# Editing a minibinder against a nucleotide modification associated domain-containing protein

This site on the target, a nucleotide modification associated domain-containing protein, posed a mixed chemical problem: a strand edge with backbone groups to satisfy, nonpolar side chains to cover, and acidic groups that are costly to take out of water. All structures and outcomes here were computed rather than measured, so every verdict on binding is a prediction from a modelled interface.

Target sequence: MAKTDYEIHRHESSIGDGYIGIVEWTENYEESTPRFFGTMYVTCEYAPGVVMYAELDEYFADRDDMLKYVEDFIRREYI

Starting 74-residue minibinder: HRILRERIRYPVEYEDPDGNPTLGAIRERLYLDDQGRLRRRTDRVGIPKSVFESASPEQQESARRLIERFPRRR

In the starting model, the binder's fifth strand paired with target Val51 and Tyr53. Binder arginines met target Asp57, Glu58 and Glu77, while the binder's second helix covered a patch around target Val50 and Met52. Each step was made on the best design so far, called the parent sequence, and compared with it.

## Step 1: R29K + F70L

R29K + F70L left the modelled interaction essentially unchanged. Binder Lys29 kept the arginine's salt bridge to target Glu77, suggesting that either cation could serve. Binder Leu70 only grazed target Tyr78, against which the larger phenylalanine had rested. Neither edit was kept.

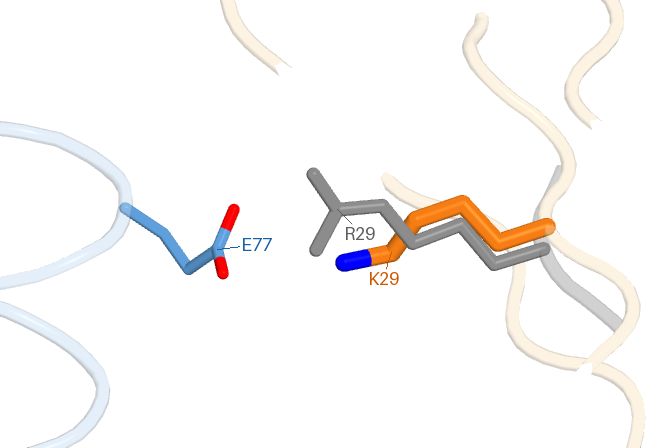
R29K beside target Glu77, with the old side chain gray, the new one orange and the target residue blue. Here and below, any dashes link polar atoms that lie close in one sampled model; only those that persist from model to model count as bonds in the text.

## Step 2: L66F + F70M + P71M

L66F + F70M + P71M was predicted to impair binding severely and was discarded. In the parent's second helix, Leu66 had nestled among target Cys44, Ala47, Val50 and Met52, Phe70 had met target Tyr78, and Pro71 had lacked a steady partner. The variant could not be placed reliably, so crowding by the new ring remained a conjecture.

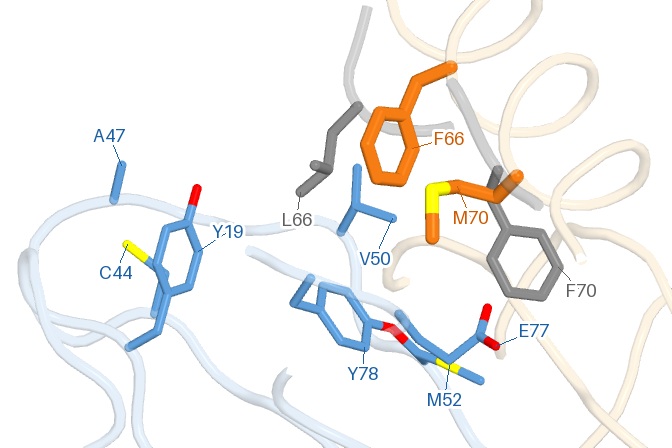
L66F + F70M with target residues including Cys44, Val50, Met52 and Tyr78.

## Step 3: T22V + Y31E + L66I

With T22V + Y31E + L66I, the modelled interaction got weaker. Binder Ile66 retained target Cys44, Ala47 and Met52 but lost Val50. Binder Glu31 gave up the tyrosine's faint contact with target Glu58, whose like charge may have repelled it, and binder position 22 stayed off the interface. Despite new hydrogen bonds from binder Arg41 and Arg73 to the target backbone, the edits were dropped.

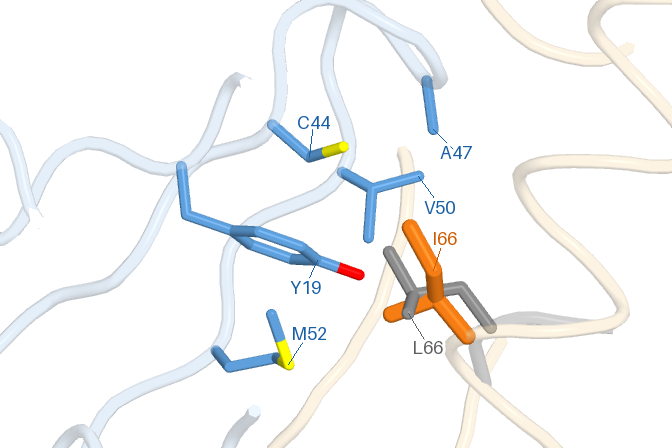
L66I with target Tyr19, Cys44, Ala47, Val50 and Met52.

## Step 4: R29Y + A63L

After R29Y + A63L, the modelled interface deteriorated sharply, and the parent sequence stood. Tyrosine removed the charge that binder Arg29 had offered target Glu77, while leucine added bulk where binder Ala63 had brushed target Ala47 and Val50. Either might have mattered, but no dependable arrangement emerged to distinguish them.

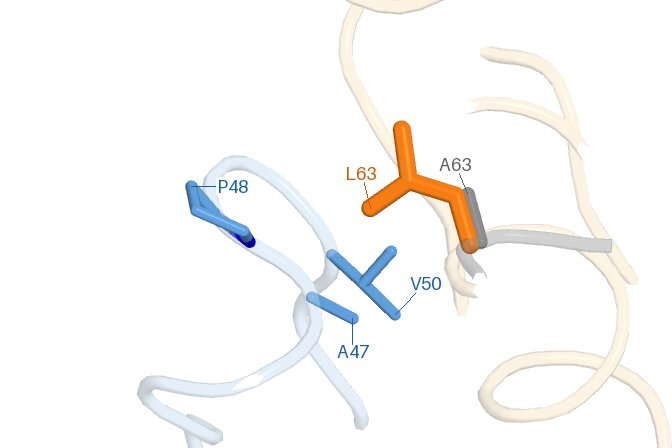
A63L laid onto the parent's pose, near target Ala47, Pro48 and Val50.

## Step 5: Y31R + R41Y

Y31R + R41Y was predicted to improve binding, and the variant became the parent sequence. On the binder's fourth strand, Arg31 formed a salt bridge with target Glu58, which the old tyrosine had scarcely reached. On the fifth, Tyr41 stayed against target Phe73 but surrendered the arginine's bridge to target Glu58 and hydrogen bond to target Tyr69. The pair plausibly divided the work better, with a cation for the acid and a ring for the aromatic neighbour, though neither edit was tested alone.

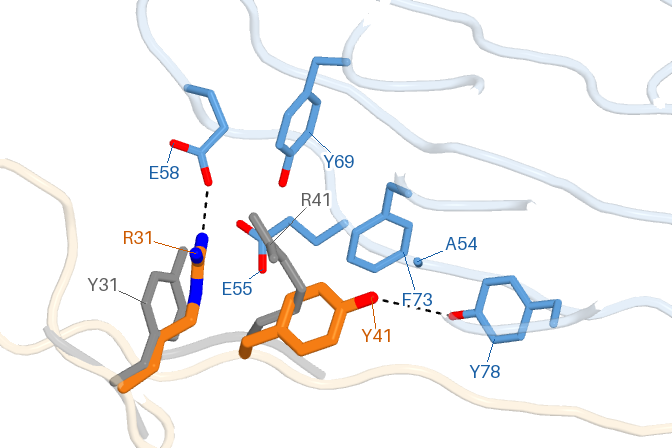
Y31R + R41Y with target residues including Glu58, Tyr69 and Phe73.

## Step 6: R31Y + Y41R + K49R

R31Y + Y41R + K49R weakened the modelled interaction and was not retained. Binder Arg41 recovered its original partners, but binder Tyr31 only skimmed target Glu58, and binder Asp43 lost its packing against target Tyr78. Binder position 49 had no steady contact either way, so undoing the previous swap was the likelier cause.

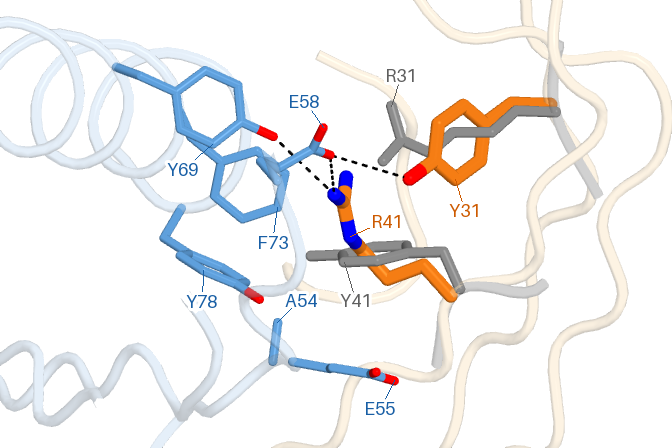
R31Y + Y41R with target residues including Glu58, Tyr69, Phe73 and Tyr78.

## Step 7: V45I + I67Y + R69Y

V45I + I67Y + R69Y made the modelled interaction much weaker and was set aside. Binder Arg69 had hydrogen-bonded to target Tyr19 and the backbone of target Ile79. Binder Val45 had lain against target Met52, and binder Ile67 had grazed target Val50. Lost hydrogen bonds or added bulk could have been responsible, but the variant's placement was too uncertain to tell.

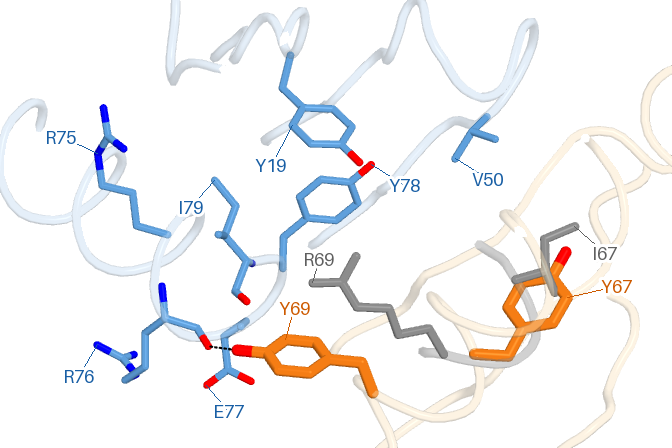
I67Y + R69Y with target residues including Tyr19, Val50 and Ile79.

## Step 8: R31F + D43E + R44H

Under R31F + D43E + R44H, the modelled interface deteriorated. Binder Phe31 could not maintain the salt bridge to target Glu58. Binder Asp43 had contacted target Ala54 and hydrogen-bonded to target Tyr78, whereas the longer glutamate lost both and sat near target Glu77, probably meeting repulsion. Binder His44 preserved the backbone pairing with target Tyr53 and added packing there. The parent sequence was retained.

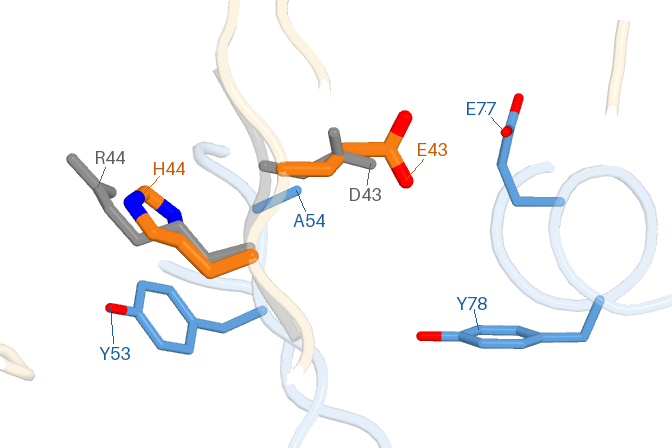
D43E + R44H with target Tyr53, Ala54, Glu77 and Tyr78.

## Step 9: R44Y + V45A + L66I

With R44Y + V45A + L66I, the modelled interaction got stronger, and all three edits entered the parent sequence. Binder Tyr44 kept the backbone hydrogen bond to target Tyr53 and also settled against that residue. The smaller binder Ala45 still reached target Met52, while binder Ile66 exchanged target Cys44 and Ala47 for Met52, keeping Val50. Aromatic packing was a plausible contributor, but no edit was isolated, and L66I had also appeared in the weaker combination of step 3.

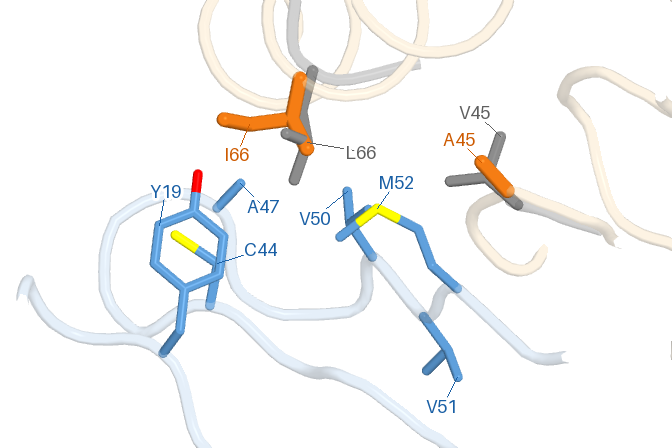
V45A + L66I with target residues including Cys44, Ala47, Val50 and Met52.

## Step 10: Q59N + R69A

Q59N + R69A made no appreciable difference to predicted binding and was not adopted. Binder Ala69 lost the hydrogen bond to target Tyr19. New contacts may have offset this: binder Asn59 reached target Pro48, binder Ser62 engaged target Ala47 and the Tyr46 backbone, and binder Phe70 met target Met52.

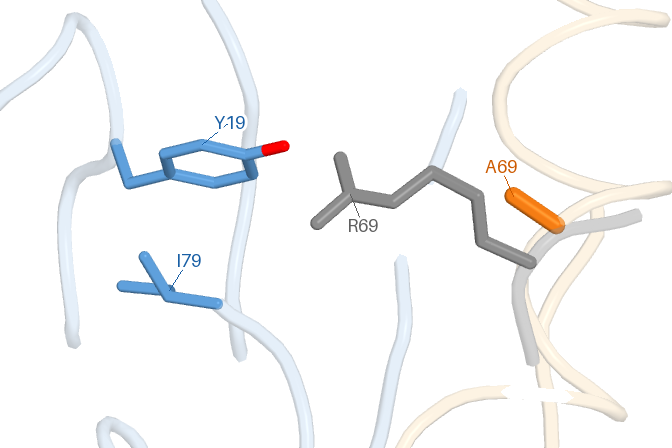
R69A with target Tyr19 and Ile79.

## Step 11: R29Y + G46P

R29Y + G46P was predicted to impair binding greatly and was rejected. Binder Gly46 had paired with the backbone of target Val51, a role that suits proline poorly because it lacks an amide hydrogen. The charge facing target Glu77 also disappeared. Without a trustworthy model of the complex, both explanations remained inferences.

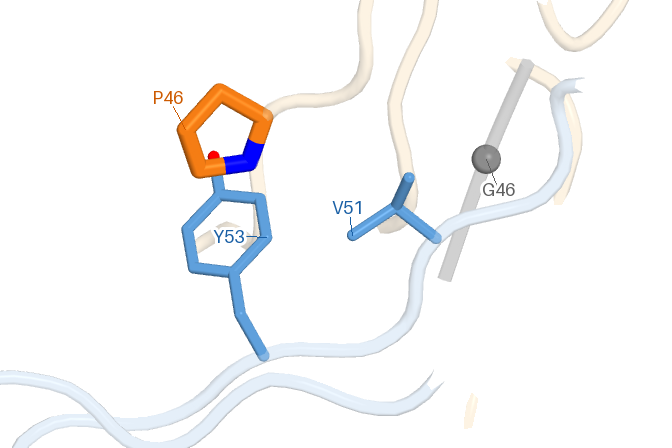
G46P laid onto the parent's pose, beside target Val51 and Tyr53.

## Step 12: Y44R + V51L + E68A

Following Y44R + V51L + E68A, the modelled interface deteriorated markedly, and the edits were dropped. The binder shifted: its Arg44 no longer held target Tyr53, its Arg39 lost target Glu58, and its Arg69 lost target Tyr19. Binder Leu51 gave up glancing contacts with target Pro48 and Gly49, while binder position 68 remained unengaged. Arginine at binder position 44 had supported strand pairing earlier, so that residue alone did not readily explain the shift.

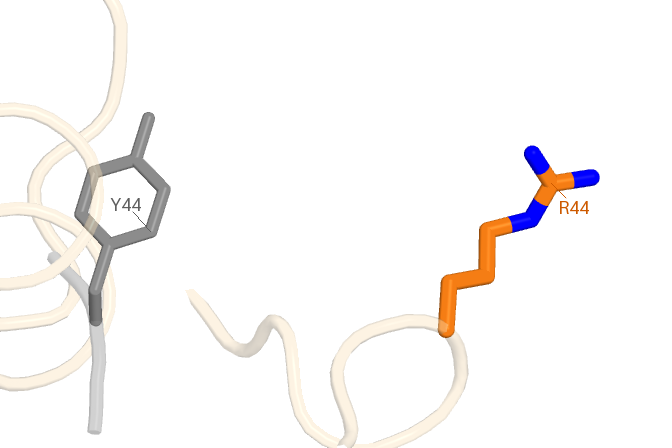
Y44R with the old binder laid onto the new pose, where no target residue was close enough to draw.

## Step 13: Y14L + R39N

Y14L + R39N left the modelled interaction far weaker and was not carried forward. Binder Arg39 had bridged to target Glu58 and hydrogen-bonded to the backbone of target Asp57, whereas binder Tyr14 had merely brushed target Tyr53. Short, neutral asparagine probably could not replace the arginine, although the variant's contacts could not be resolved.

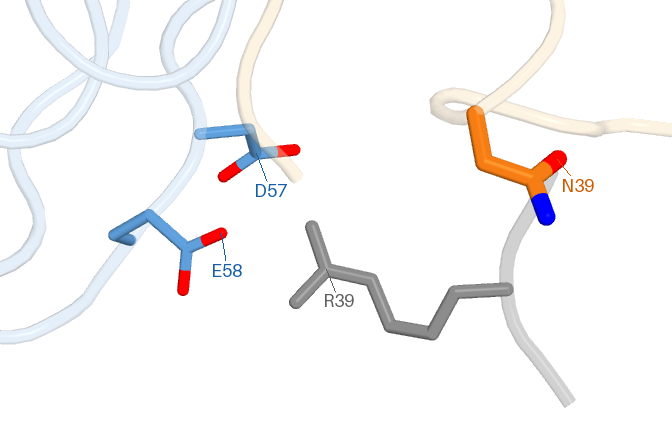
R39N laid onto the parent's pose, near target Asp57 and Glu58.

## Step 14: I67V + R73L

I67V + R73L was predicted to impair binding, so the parent sequence stayed. Binder Val67 still met target Val50. In the binder's tail, Leu73 lost the arginine's contact with target Glu77 and its hydrogen bond to the backbone of target Ile79. Binder Arg39 also lost its bridge to target Glu58, suggesting a mainly polar cost.

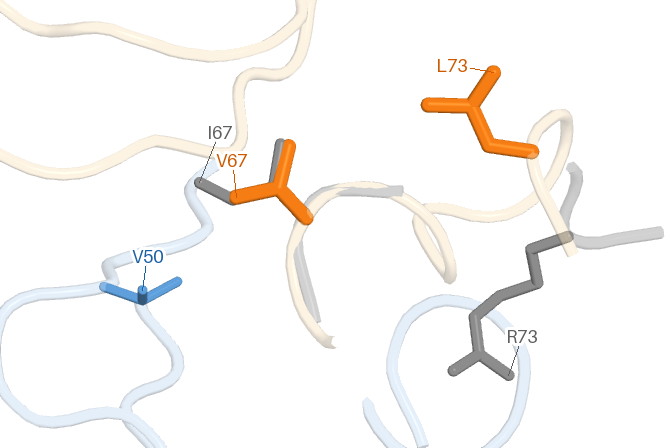
I67V + R73L with target Val50, the old binder laid onto the new pose.

## Step 15: P48Y + A63W

With P48Y + A63W, the modelled interaction got much weaker. Both residues gained contacts: binder Tyr48 paired with the backbone of target Gly49 and touched target Val51, while binder Trp63 covered target Ala47 and Val50. However, binder Asp43, Ile47 and Ile66 lost their packing against target Tyr78, Val50 and Met52, respectively. The large rings may have wedged the established interface apart, and neither was kept.

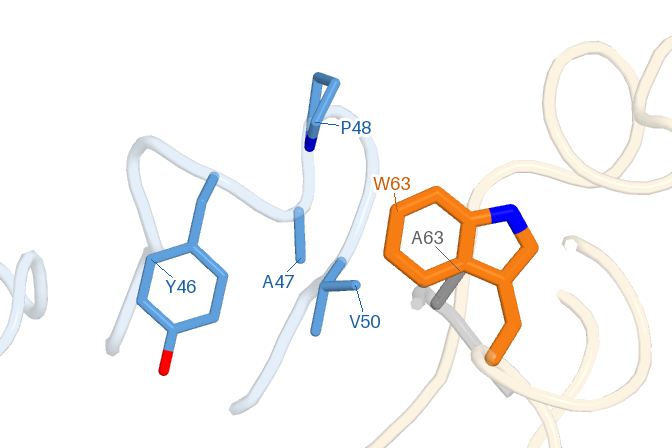
A63W with target Tyr46, Ala47, Pro48 and Val50.

## Step 16: Y14E + S62E

Y14E + S62E caused the modelled interface to deteriorate steeply and was discarded. Binder Tyr14 had lain at the fringe of target Tyr53, and binder Ser62 near target Tyr46 and Ala47. Extra carboxylates may have been unwelcome near an acidic target, but no reliable pose was available to confirm this.

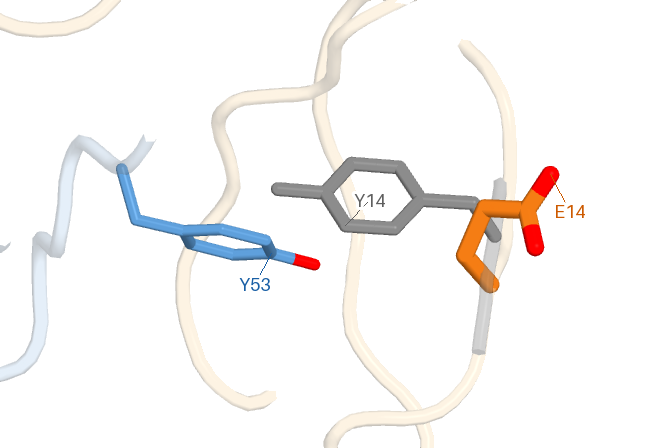
Y14E laid onto the parent's pose, near target Tyr53.

## Step 17: Y44F + G46I + R73M

Y44F + G46I + R73M weakened the modelled interaction and was not kept. Binder Phe44 and Ile46 preserved the strand pairing, and both touched target Tyr53. Binder Met73 traded target Glu77 and Ile79 for Met52 and Tyr78. Binder Arg31 gained a bridge to target Glu77 but approached the like-charged target Arg76, while binder Pro17, Ala45 and Ile67 lost their packing. The changes were too dispersed to attribute to one edit.

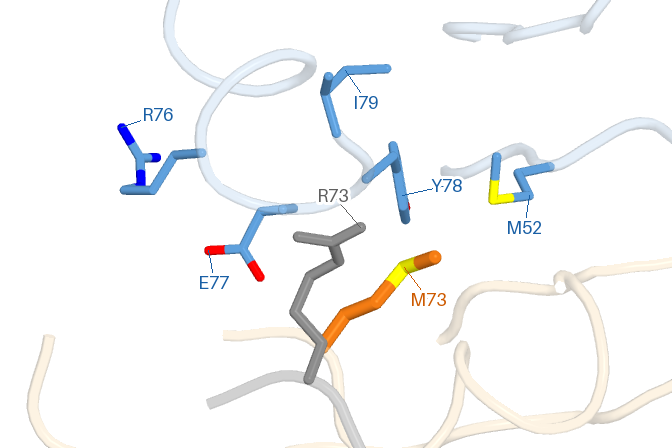
R73M with target Met52, Arg76, Glu77, Tyr78 and Ile79.

## The resulting design and what the target wants

The best design came from step 9. It carried Y31R + R41Y + R44Y + V45A + L66I and was predicted to bind far better than the start, with a confidently modelled interface.

Final sequence: HRILRERIRYPVEYEDPDGNPTLGAIRERLRLDDQGRLRRYTDYAGIPKSVFESASPEQQESARRIIERFPRRR

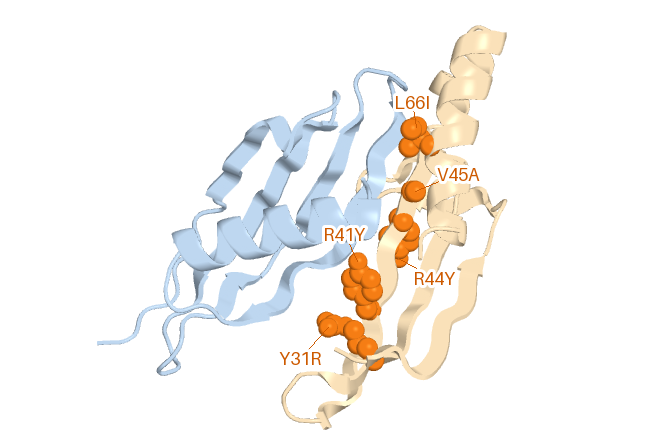
The final complex, with the target pale blue, the binder pale orange and the side chains that differ from the start as orange spheres.

The predictions favored a binder strand paired through positions 44 and 46 with target Tyr53 and Val51. The best combination had tyrosine at 44, alanine at 45 and glycine at 46, with binder Tyr41 further along. Binder Ile47, Ile66 and Ile67 supplied medium-sized nonpolar groups around target Val50 and Met52, while binder Phe70 and the short Asp43 met target Tyr78.

Around this core, the models favored cations at binder positions 27 and 29 for target Glu77, arginines at 31 and 39 for target Glu58, and arginine at 73 for the backbone of target Ile79. Because edits always came in groups, individual preferences remained inferences. On that evidence, the predictions argued against removing those charges, adding acids near the interface, putting proline in the paired segment, or placing bulky residues at binder position 63, even when they made new contacts.